# Reading mutations in a nanobody against a DUF6968 protein

Target, a DUF6968 domain-containing protein from Phenylobacterium: MIILERTFNSDGGDSILLEVSKPEPDEADFRCSFRLIRPDGVREGYAMGVDSLQALLLALQKAHINLLAYRRDSGRQVQWLEMQDLGLPLPPYVTASDFDALPD

Starting nanobody: QVQLVESGGGSVQAGGSLRLSCAASGNTSSLHYMGWFRQGPGKEREGVASIMTEFDVTYYTDSVKGRFTISQDNAKNTIYLQMNSLKPEDTAMYFCAGLPKSIGGSPREERYVYWGRGTQVTVSS

Structure prediction before any mutation:
Amino acid sequence: MIILERTFNSDGGDSILLEVSKPEPDEADFRCSFRLIRPDGVREGYAMGVDSLQALLLALQKAHINLLAYRRDSGRQVQWLEMQDLGLPLPPYVTASDFDALPD
Amino acid sequence: QVQLVESGGGSVQAGGSLRLSCAASGNTSSLHYMGWFRQGPGKEREGVASIMTEFDVTYYTDSVKGRFTISQDNAKNTIYLQMNSLKPEDTAMYFCAGLPKSIGGSPREERYVYWGRGTQVTVSS
């Protein structure tokens, strides 16, 4: 059951859709699944938390990091409301600029 | 404190494959990245591949893209490097390294704090 979504703009009028599903019990923890529907295909992921809130927050962080990695690796534009800031959370030890360039 | 132990090195002919393993022990939940570095004869150490362990996000240096794959088994606190289509140029000592959350940031070599002893990979033509 999808509970949250966001659309991001890409090159050539393309878009990327983030869909986040309701966190569900999974054994002793909670699982929150998400999909990134990209021009080149669907990327699925999930995060586990000790409760439904932690699972949701970690899924949003993971989706954000996956979008940043996709932008880095594909070279495609990924923006929200024409901003580079995608309006999603990150862990305190990660910044969006960590994905701008990695020297060998 | 984190300890890293590599295994799986050896000799192989060009075109062959090897799989390296790196087992982490100690305070492994403190890690942000784990990665593989290599140092060939007479060369500077260089990054090969890295994985952001919490989020399963990877990065590869250009010379190994499509040939090498980094992966992890979280239950064993172990990362792997699957090396396919090996070339003589891949001959090097391969090091496993760990980058703690307290440092954070991108997986640049100077940010890695924990280092294994290395495992030798030799690719003959």
């Amino acid at each position: 059951m999808i509970i949250l979504e966001r659309t991001f703009n890409s090159d050539g009028g393309d878009s990327i859709l983030l869909e986040v599903s309701k966190p569900e019990p999974d054994e002793a923890d909670f699982r929150c699944s998400f999909r990134l529907i990209r021009p080149d295909g669907v990327r699925e992921g999930y995060a586990m938390g000790v409760d439904s809130l932690q699972a949701l927050l970690l899924a949003l962080q993971k989706a954000h990091i996956n979008l940043l990695a996709y932008r880095r690796d594909s070279g495609r534009q990924v923006q929200w409301l024409e901003m580079q800031d995608l309006g999603l959370p990150l862990p305190p030890y990660v910044t969006a600029s960590d994905f701008d360039a990695l020297p060998d | 404190q984190v300890q890293l132990v590599e295994s799986g090195g050896g000799s192989v002919q060009a075109g062959g494959s090897l799989r390296l393993s790196c087992a982490a022990s100690g305070n492994t939940s403190s890690l942000h990245y784990m990665g593989w570095f290599r140092q060939g004869p007479g060369k500077e150490r260089e990054g090969v591949a890295s994985i952001m362990t919490e989020f399963d996000v990877t990065y590869y240096t250009d010379s190994v893209k499509g040939r090498f794959t980094i992966s992890q088994d979280n239950a064993k606190n172990t990362i792997y490097l699957q090396m396919n289509s090996l070339k003589p140029e891949d001959t090097a000592m391969y090091f496993c390294a760990g980058l703690p959350k307290s440092i954070g940031g991108s997986p640049r070599e100077e940010r890695y704090v924990y280092w294994g002893r290395g495992t030798q990979v030799t690719v003959s033509s």

The site combines the target's helical residues Lys62, Ile65, Arg72, Asp98 and Phe99 with its loop residues Pro91, Tyr93 and Leu102. Every structure and binding outcome here is computed, not measured.

All mutations are in the nanobody, numbered sequentially along its chain. Each mutant is built from and compared with the working design, the best so far.

## Mutant 1

What happens with histidine in place of Thr58 (CDR2) and isoleucine in place of Gly105 (CDR3)?

Result: Predicted binding is far weaker, and no reliable pose emerges. The original residues make backbone hydrogen bonds to the target's Arg72 and Tyr93, respectively. Either mutation could be responsible.

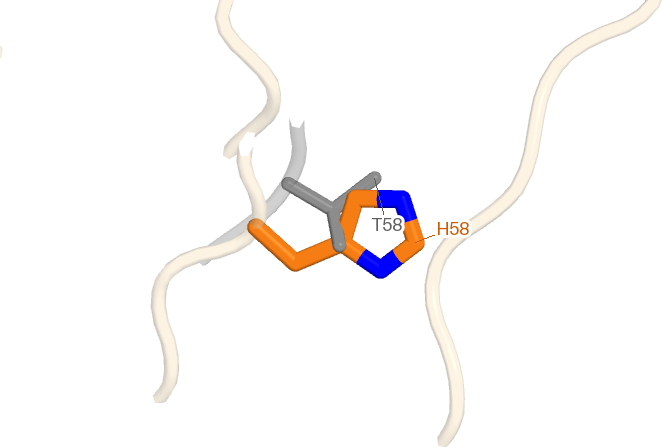
Histidine in place of Thr58, with no target residue near enough to draw; close-ups show old side chains gray, new ones orange and target residues blue. In every panel, a dashed line is a polar contact in that particular model; the text goes by what most predictions agree on, which may be fewer bonds.

## Mutant 2

What does isoleucine in place of Glu109 (CDR3) do?

Result: Predicted affinity is about the same. Neither residue touches the target consistently, which may explain why the charge is dispensable.

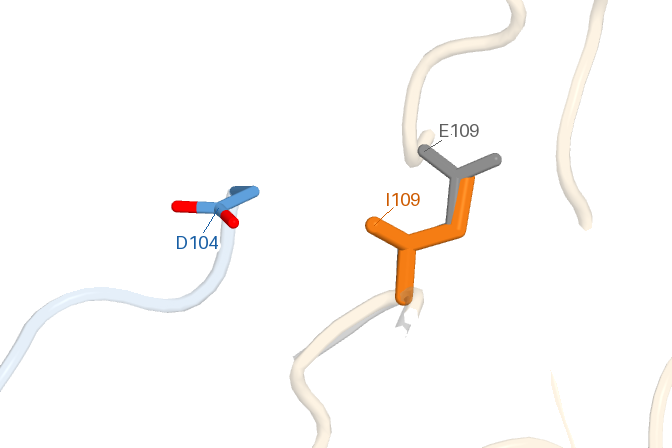
Isoleucine in place of Glu109, with the target's Asp104.

## Mutant 3

How does isoleucine in place of Tyr59 (CDR2) fare?

Result: The predicted effect is neutral. Tyrosine rests against the target's Leu102, while isoleucine also reaches Arg72 and Pro103. More contacts need not mean a better design.

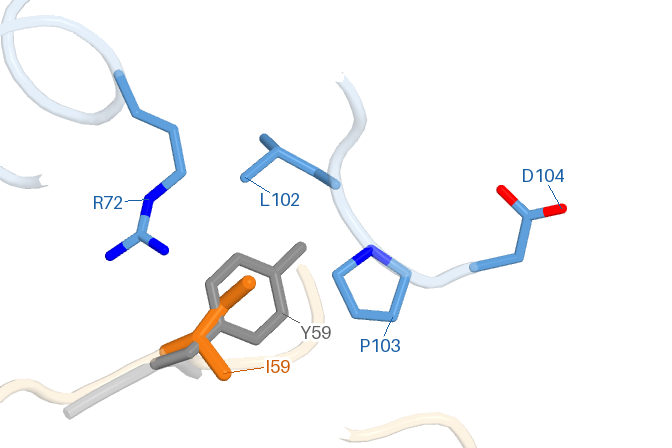
Isoleucine in place of Tyr59, with the target's Arg72, Leu102, Pro103 and Asp104.

## Mutant 4

What about histidine in place of Tyr59?

Result: Predicted binding hardly changes. The smaller, more polar ring trades the target's Leu102 for Arg72, suggesting a tolerant position.

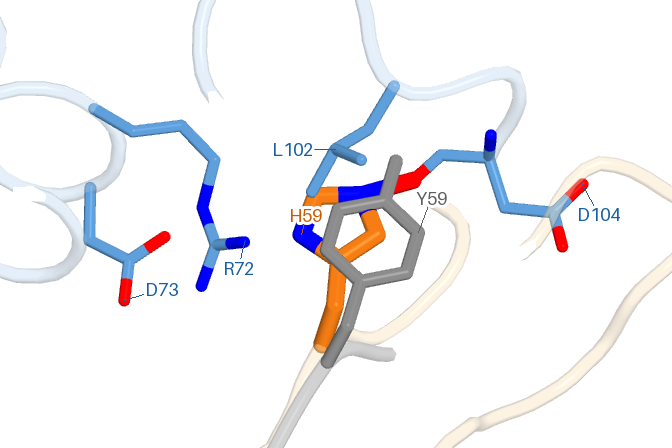
Histidine in place of Tyr59, with the target's Arg72, Asp73, Leu102 and Asp104.

## Mutant 5

What follows from asparagine in place of Phe55 (CDR2)?

Result: Predicted affinity is much lower, with no dependable pose. Phenylalanine nestles among the target's Gln61, Lys62, Ile65 and Pro91. A small amide probably cannot replace that broad nonpolar surface.

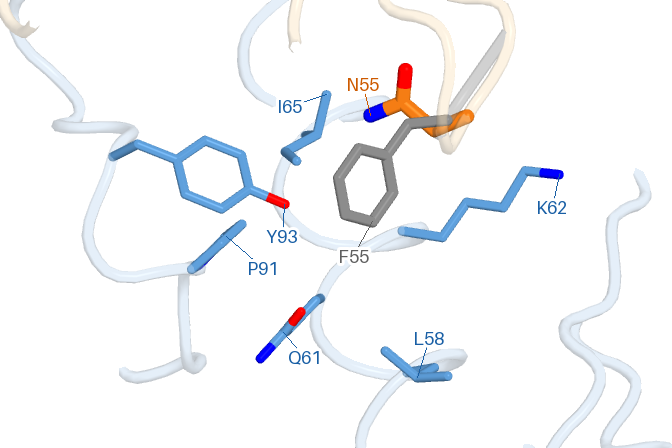
Asparagine in place of Phe55, overlaid on the earlier pose, with the target's Leu58, Gln61, Lys62, Ile65, Pro91 and Tyr93.

## Mutant 6

How do leucine in place of Phe55 and histidine in place of Tyr59 work together?

Result: The predicted effect is strongly negative, and the pose becomes uncertain. Phe55's contacts around the target's Ile65 and Tyr59's with Leu102 are both disturbed. Histidine alone is tolerated, which points to leucine or the combination.

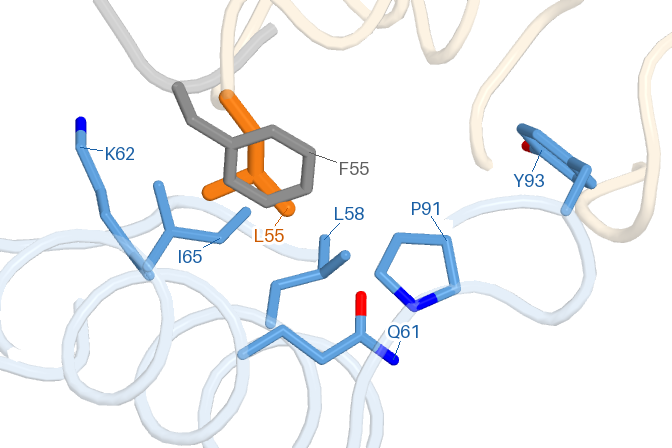
Leucine in place of Phe55, with the target's Leu58, Gln61, Lys62, Ile65, Pro91 and Tyr93.

## Mutant 7

What does leucine in place of Met52 (CDR2) do?

Result: Predicted binding weakens sharply, leaving no trustworthy pose. Methionine lies against the target's Ile65 and Phe99. Leucine is also hydrophobic, so its shorter, branched shape is the likely problem.

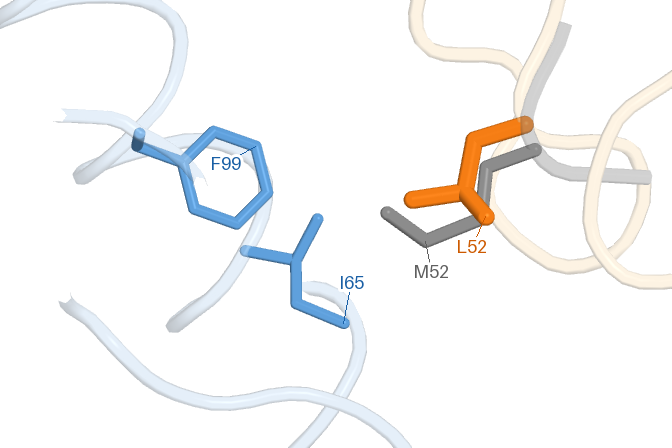
Leucine in place of Met52, with the target's Ile65 and Phe99.

## Mutant 8

What if leucine in place of Met52 accompanies serine in place of Pro107 (CDR3)?

Result: Predicted affinity is far lower, again without a reliable pose. Pro107 has no consistent target contact here. Losing methionine's fit against the target's Ile65 and Phe99 could explain everything, and serine offers no rescue.

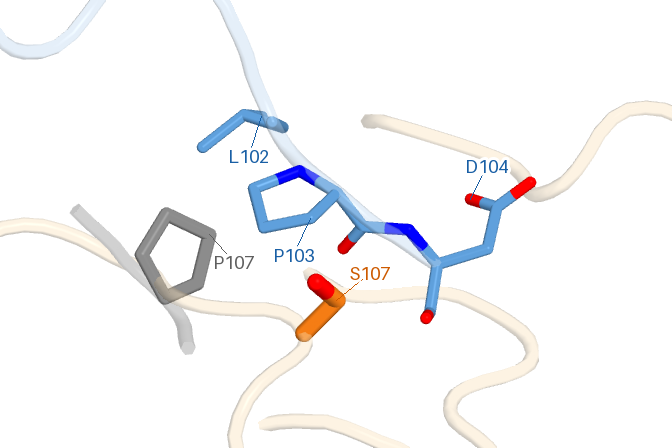
Serine in place of Pro107, overlaid on the earlier pose, with the target's Leu102, Pro103 and Asp104.

## Mutant 9

How does aspartate in place of Ser106 (CDR3) fare?

Result: Predicted binding is stronger, and this becomes the working design. Aspartate keeps serine's contact with the target's Asp98 and adds Leu102. The extra packing may help, but two negative charges now sit close together, so the contacts do not fully explain the gain.

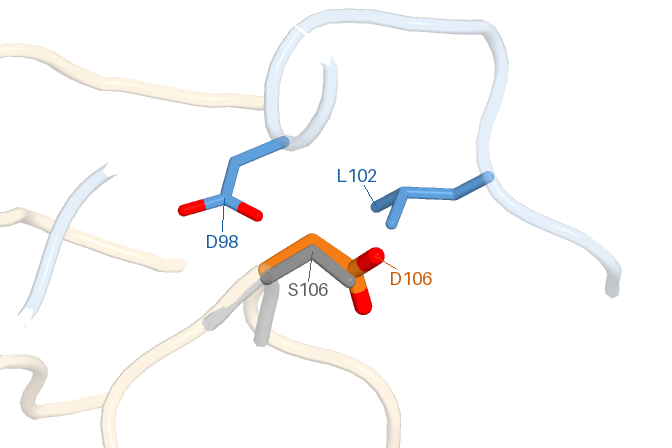
Aspartate in place of Ser106, with the target's Asp98 and Leu102.

## Mutant 10

With Asp106 present, what does leucine in place of Phe55 do?

Result: Predicted affinity is essentially unchanged, so phenylalanine stays. Leucine keeps the target's Gln61, Lys62 and Ile65 and exchanges Pro91 for Leu58. Another hydrophobic residue seems workable here, although the nanobody adopts a different pose.

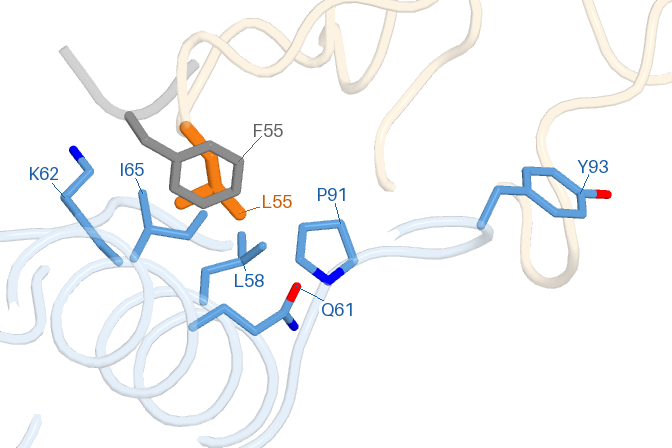
Leucine in place of Phe55, with the target's Leu58, Gln61, Lys62, Ile65, Pro91 and Tyr93.

## Mutant 11

What happens with leucine in place of Gly105?

Result: The predicted effect is strongly negative, and no convincing pose remains. Glycine's backbone hydrogen-bonds to that of the target's Tyr93. A side chain may crowd this close approach or restrict the loop's shape.

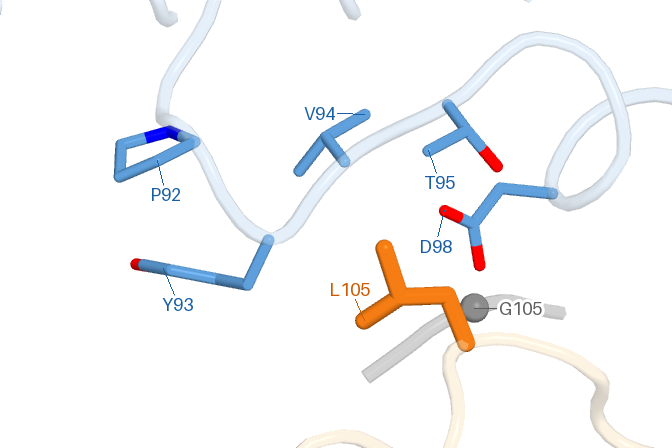
Leucine in place of Gly105, with the target's Pro92, Tyr93, Val94, Thr95 and Asp98.

## Mutant 12

With Asp106 present, how does isoleucine in place of Glu109 fare?

Result: Predicted binding stays level, and the mutation is not kept. Both residues still lack a lasting target contact.

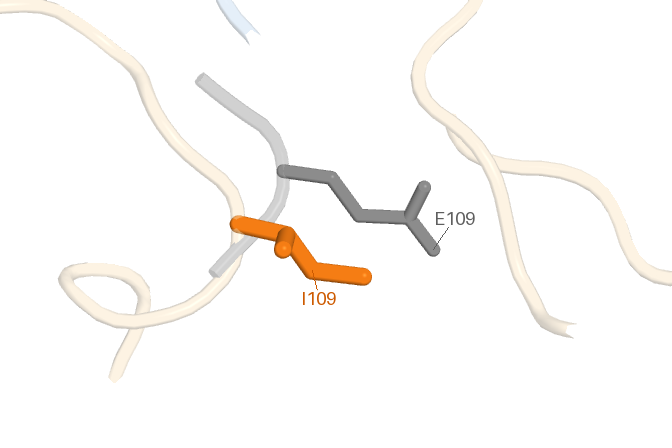
Isoleucine in place of Glu109, with no target residue near enough to draw.

## Mutant 13

What does leucine in place of His32 (CDR1) do?

Result: Predicted affinity is higher, making this the working design. Both residues touch the target's Tyr93, whose ring may suit nonpolar leucine better.

The wider interface shifts too, which could contribute. The nanobody's Asp56 gains a backbone hydrogen bond to the target's Arg43, and Val57 gains contacts with Asn66 and Ala69. The hydrogen bonds of Thr58 and Gly105 disappear, as does Phe55's contact with Gln61.

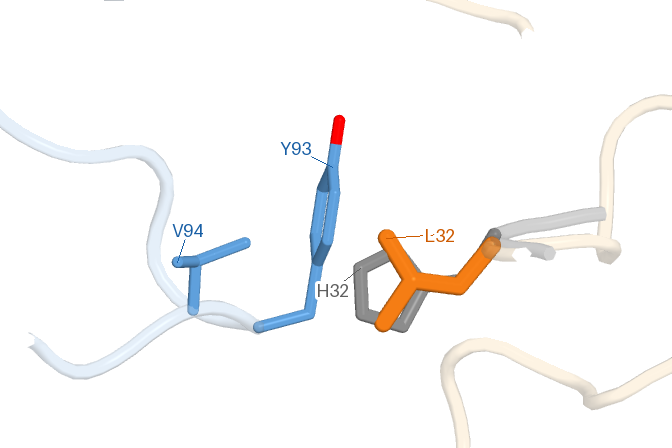
Leucine in place of His32, with the target's Tyr93 and Val94.

## Mutant 14

What comes of proline in place of Thr53 (CDR2) with isoleucine in place of Glu109?

Result: The predicted effect is positive, and both mutations join the working design. By now Glu109 makes a backbone hydrogen bond to the target's Asp104. Isoleucine keeps it, adds packing and removes a potentially repulsive charge. Position 53 has no regular target contact with either residue, though proline may stiffen CDR2. Neither mutation is tested alone in this background, so the credit cannot be assigned.

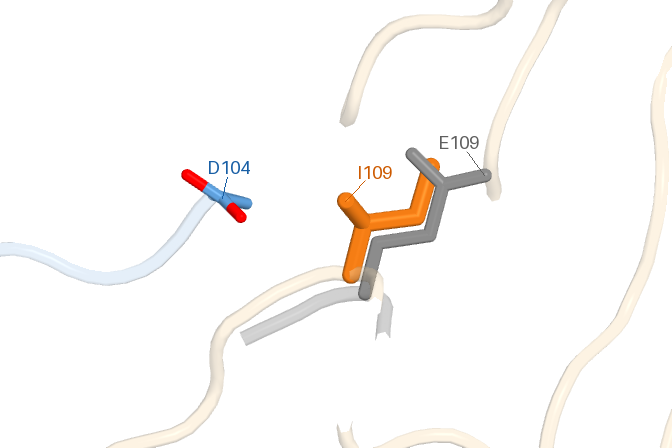
Isoleucine in place of Glu109, with the target's Asp104.

## Mutant 15

How does lysine in place of Gly105 fare?

Result: Predicted binding is weaker. Like glycine, lysine only grazes the target's Asp98, despite their opposite charges, and neighboring Asp106 loses its contact with that residue. Added bulk again seems to disturb the loop.

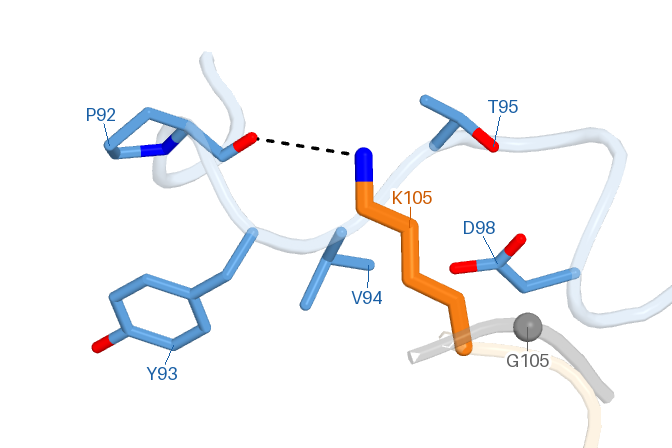
Lysine in place of Gly105, with the target's Pro92, Tyr93, Val94, Thr95 and Asp98.

## Mutant 16

What happens with lysine in place of Glu54 and tyrosine in place of Asp56, both in CDR2?

Result: Predicted affinity is much lower, and the pose is unresolved. Glu54 hydrogen-bonds to the target's Tyr93, and Asp56 has its backbone bond to Arg43. Removing two acids and adding a base may be unfavorable near the target's Arg43 and Lys62, but the mutations' effects cannot be separated.

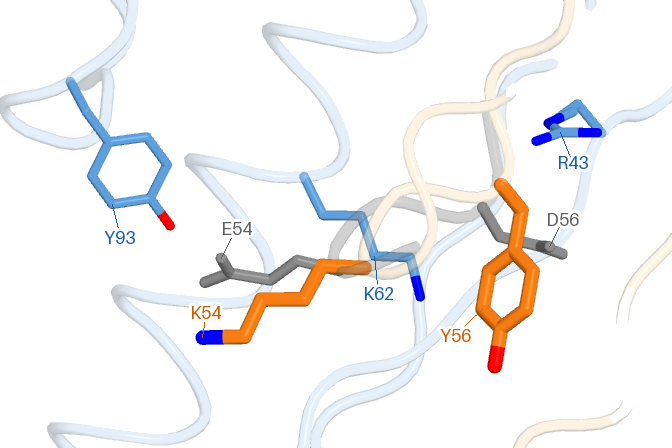
Lysine in place of Glu54 and tyrosine in place of Asp56, with the target's Arg43, Lys62 and Tyr93.

## Mutant 17

What does tyrosine in place of Leu32 do?

Result: The predicted effect is negative. Tyrosine retains the target's Tyr93, adds Val94 and hydrogen-bonds to Asp98. The nanobody's Tyr33 gains a hydrogen bond to Arg72, while Asp106 trades Asp98 for Ala101. The larger ring may displace CDR3, though the contacts alone do not account for the loss.

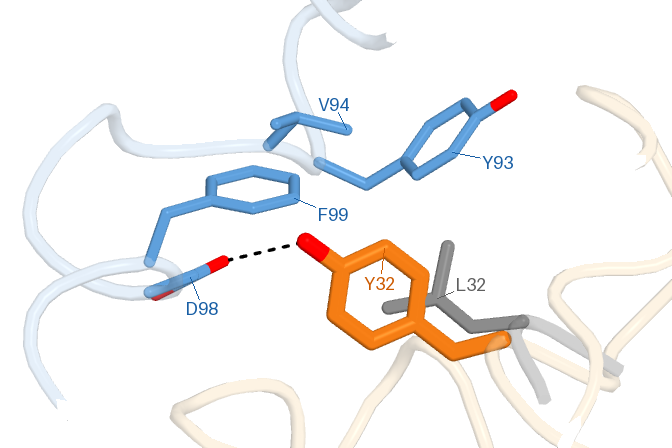
Tyrosine in place of Leu32, with the target's Tyr93, Val94, Asp98 and Phe99.

## What this target wants

The best design is mutant 14, carrying Leu32, Pro53, Asp106 and Ile109. Its predicted binding is far stronger than the starting nanobody's, and its interface is modelled with confidence.

Final sequence: QVQLVESGGGSVQAGGSLRLSCAASGNTSSLLYMGWFRQGPGKEREGVASIMPEFDVTYYTDSVKGRFTISQDNAKNTIYLQMNSLKPEDTAMYFCAGLPKSIGGDPRIERYVYWGRGTQVTVSS

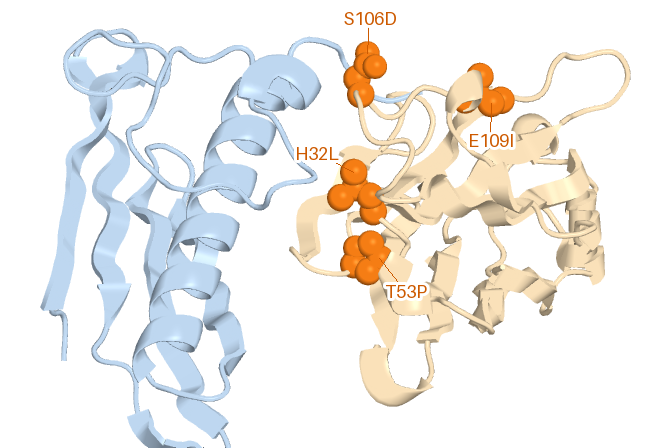
The final complex, with the target pale blue, the nanobody pale orange and side chains that differ from the start as orange spheres.

The predictions favor a hydrophobic center in CDR2: methionine at 52 against the target's Ile65 and Phe99, and a large nonpolar residue at 55 against Lys62 and Ile65. Phenylalanine is the safer choice there, since leucine is tolerated in only one of two settings. Around the target's Tyr93, they favor leucine at 32 over either ring tried, alongside the nanobody's hydrogen-bonding Glu54 and the untested Lys101.

In CDR3, they favor glycine at 105 and aspartate at 106. Isoleucine at 109, beside the target's Asp104, is favored when paired with proline at 53. Position 59 accepts varied side chains.

The predictions argue against leucine at 52, a small polar residue at 55, bulk at 105, and replacing the acids at 54 and 56 together with lysine and tyrosine.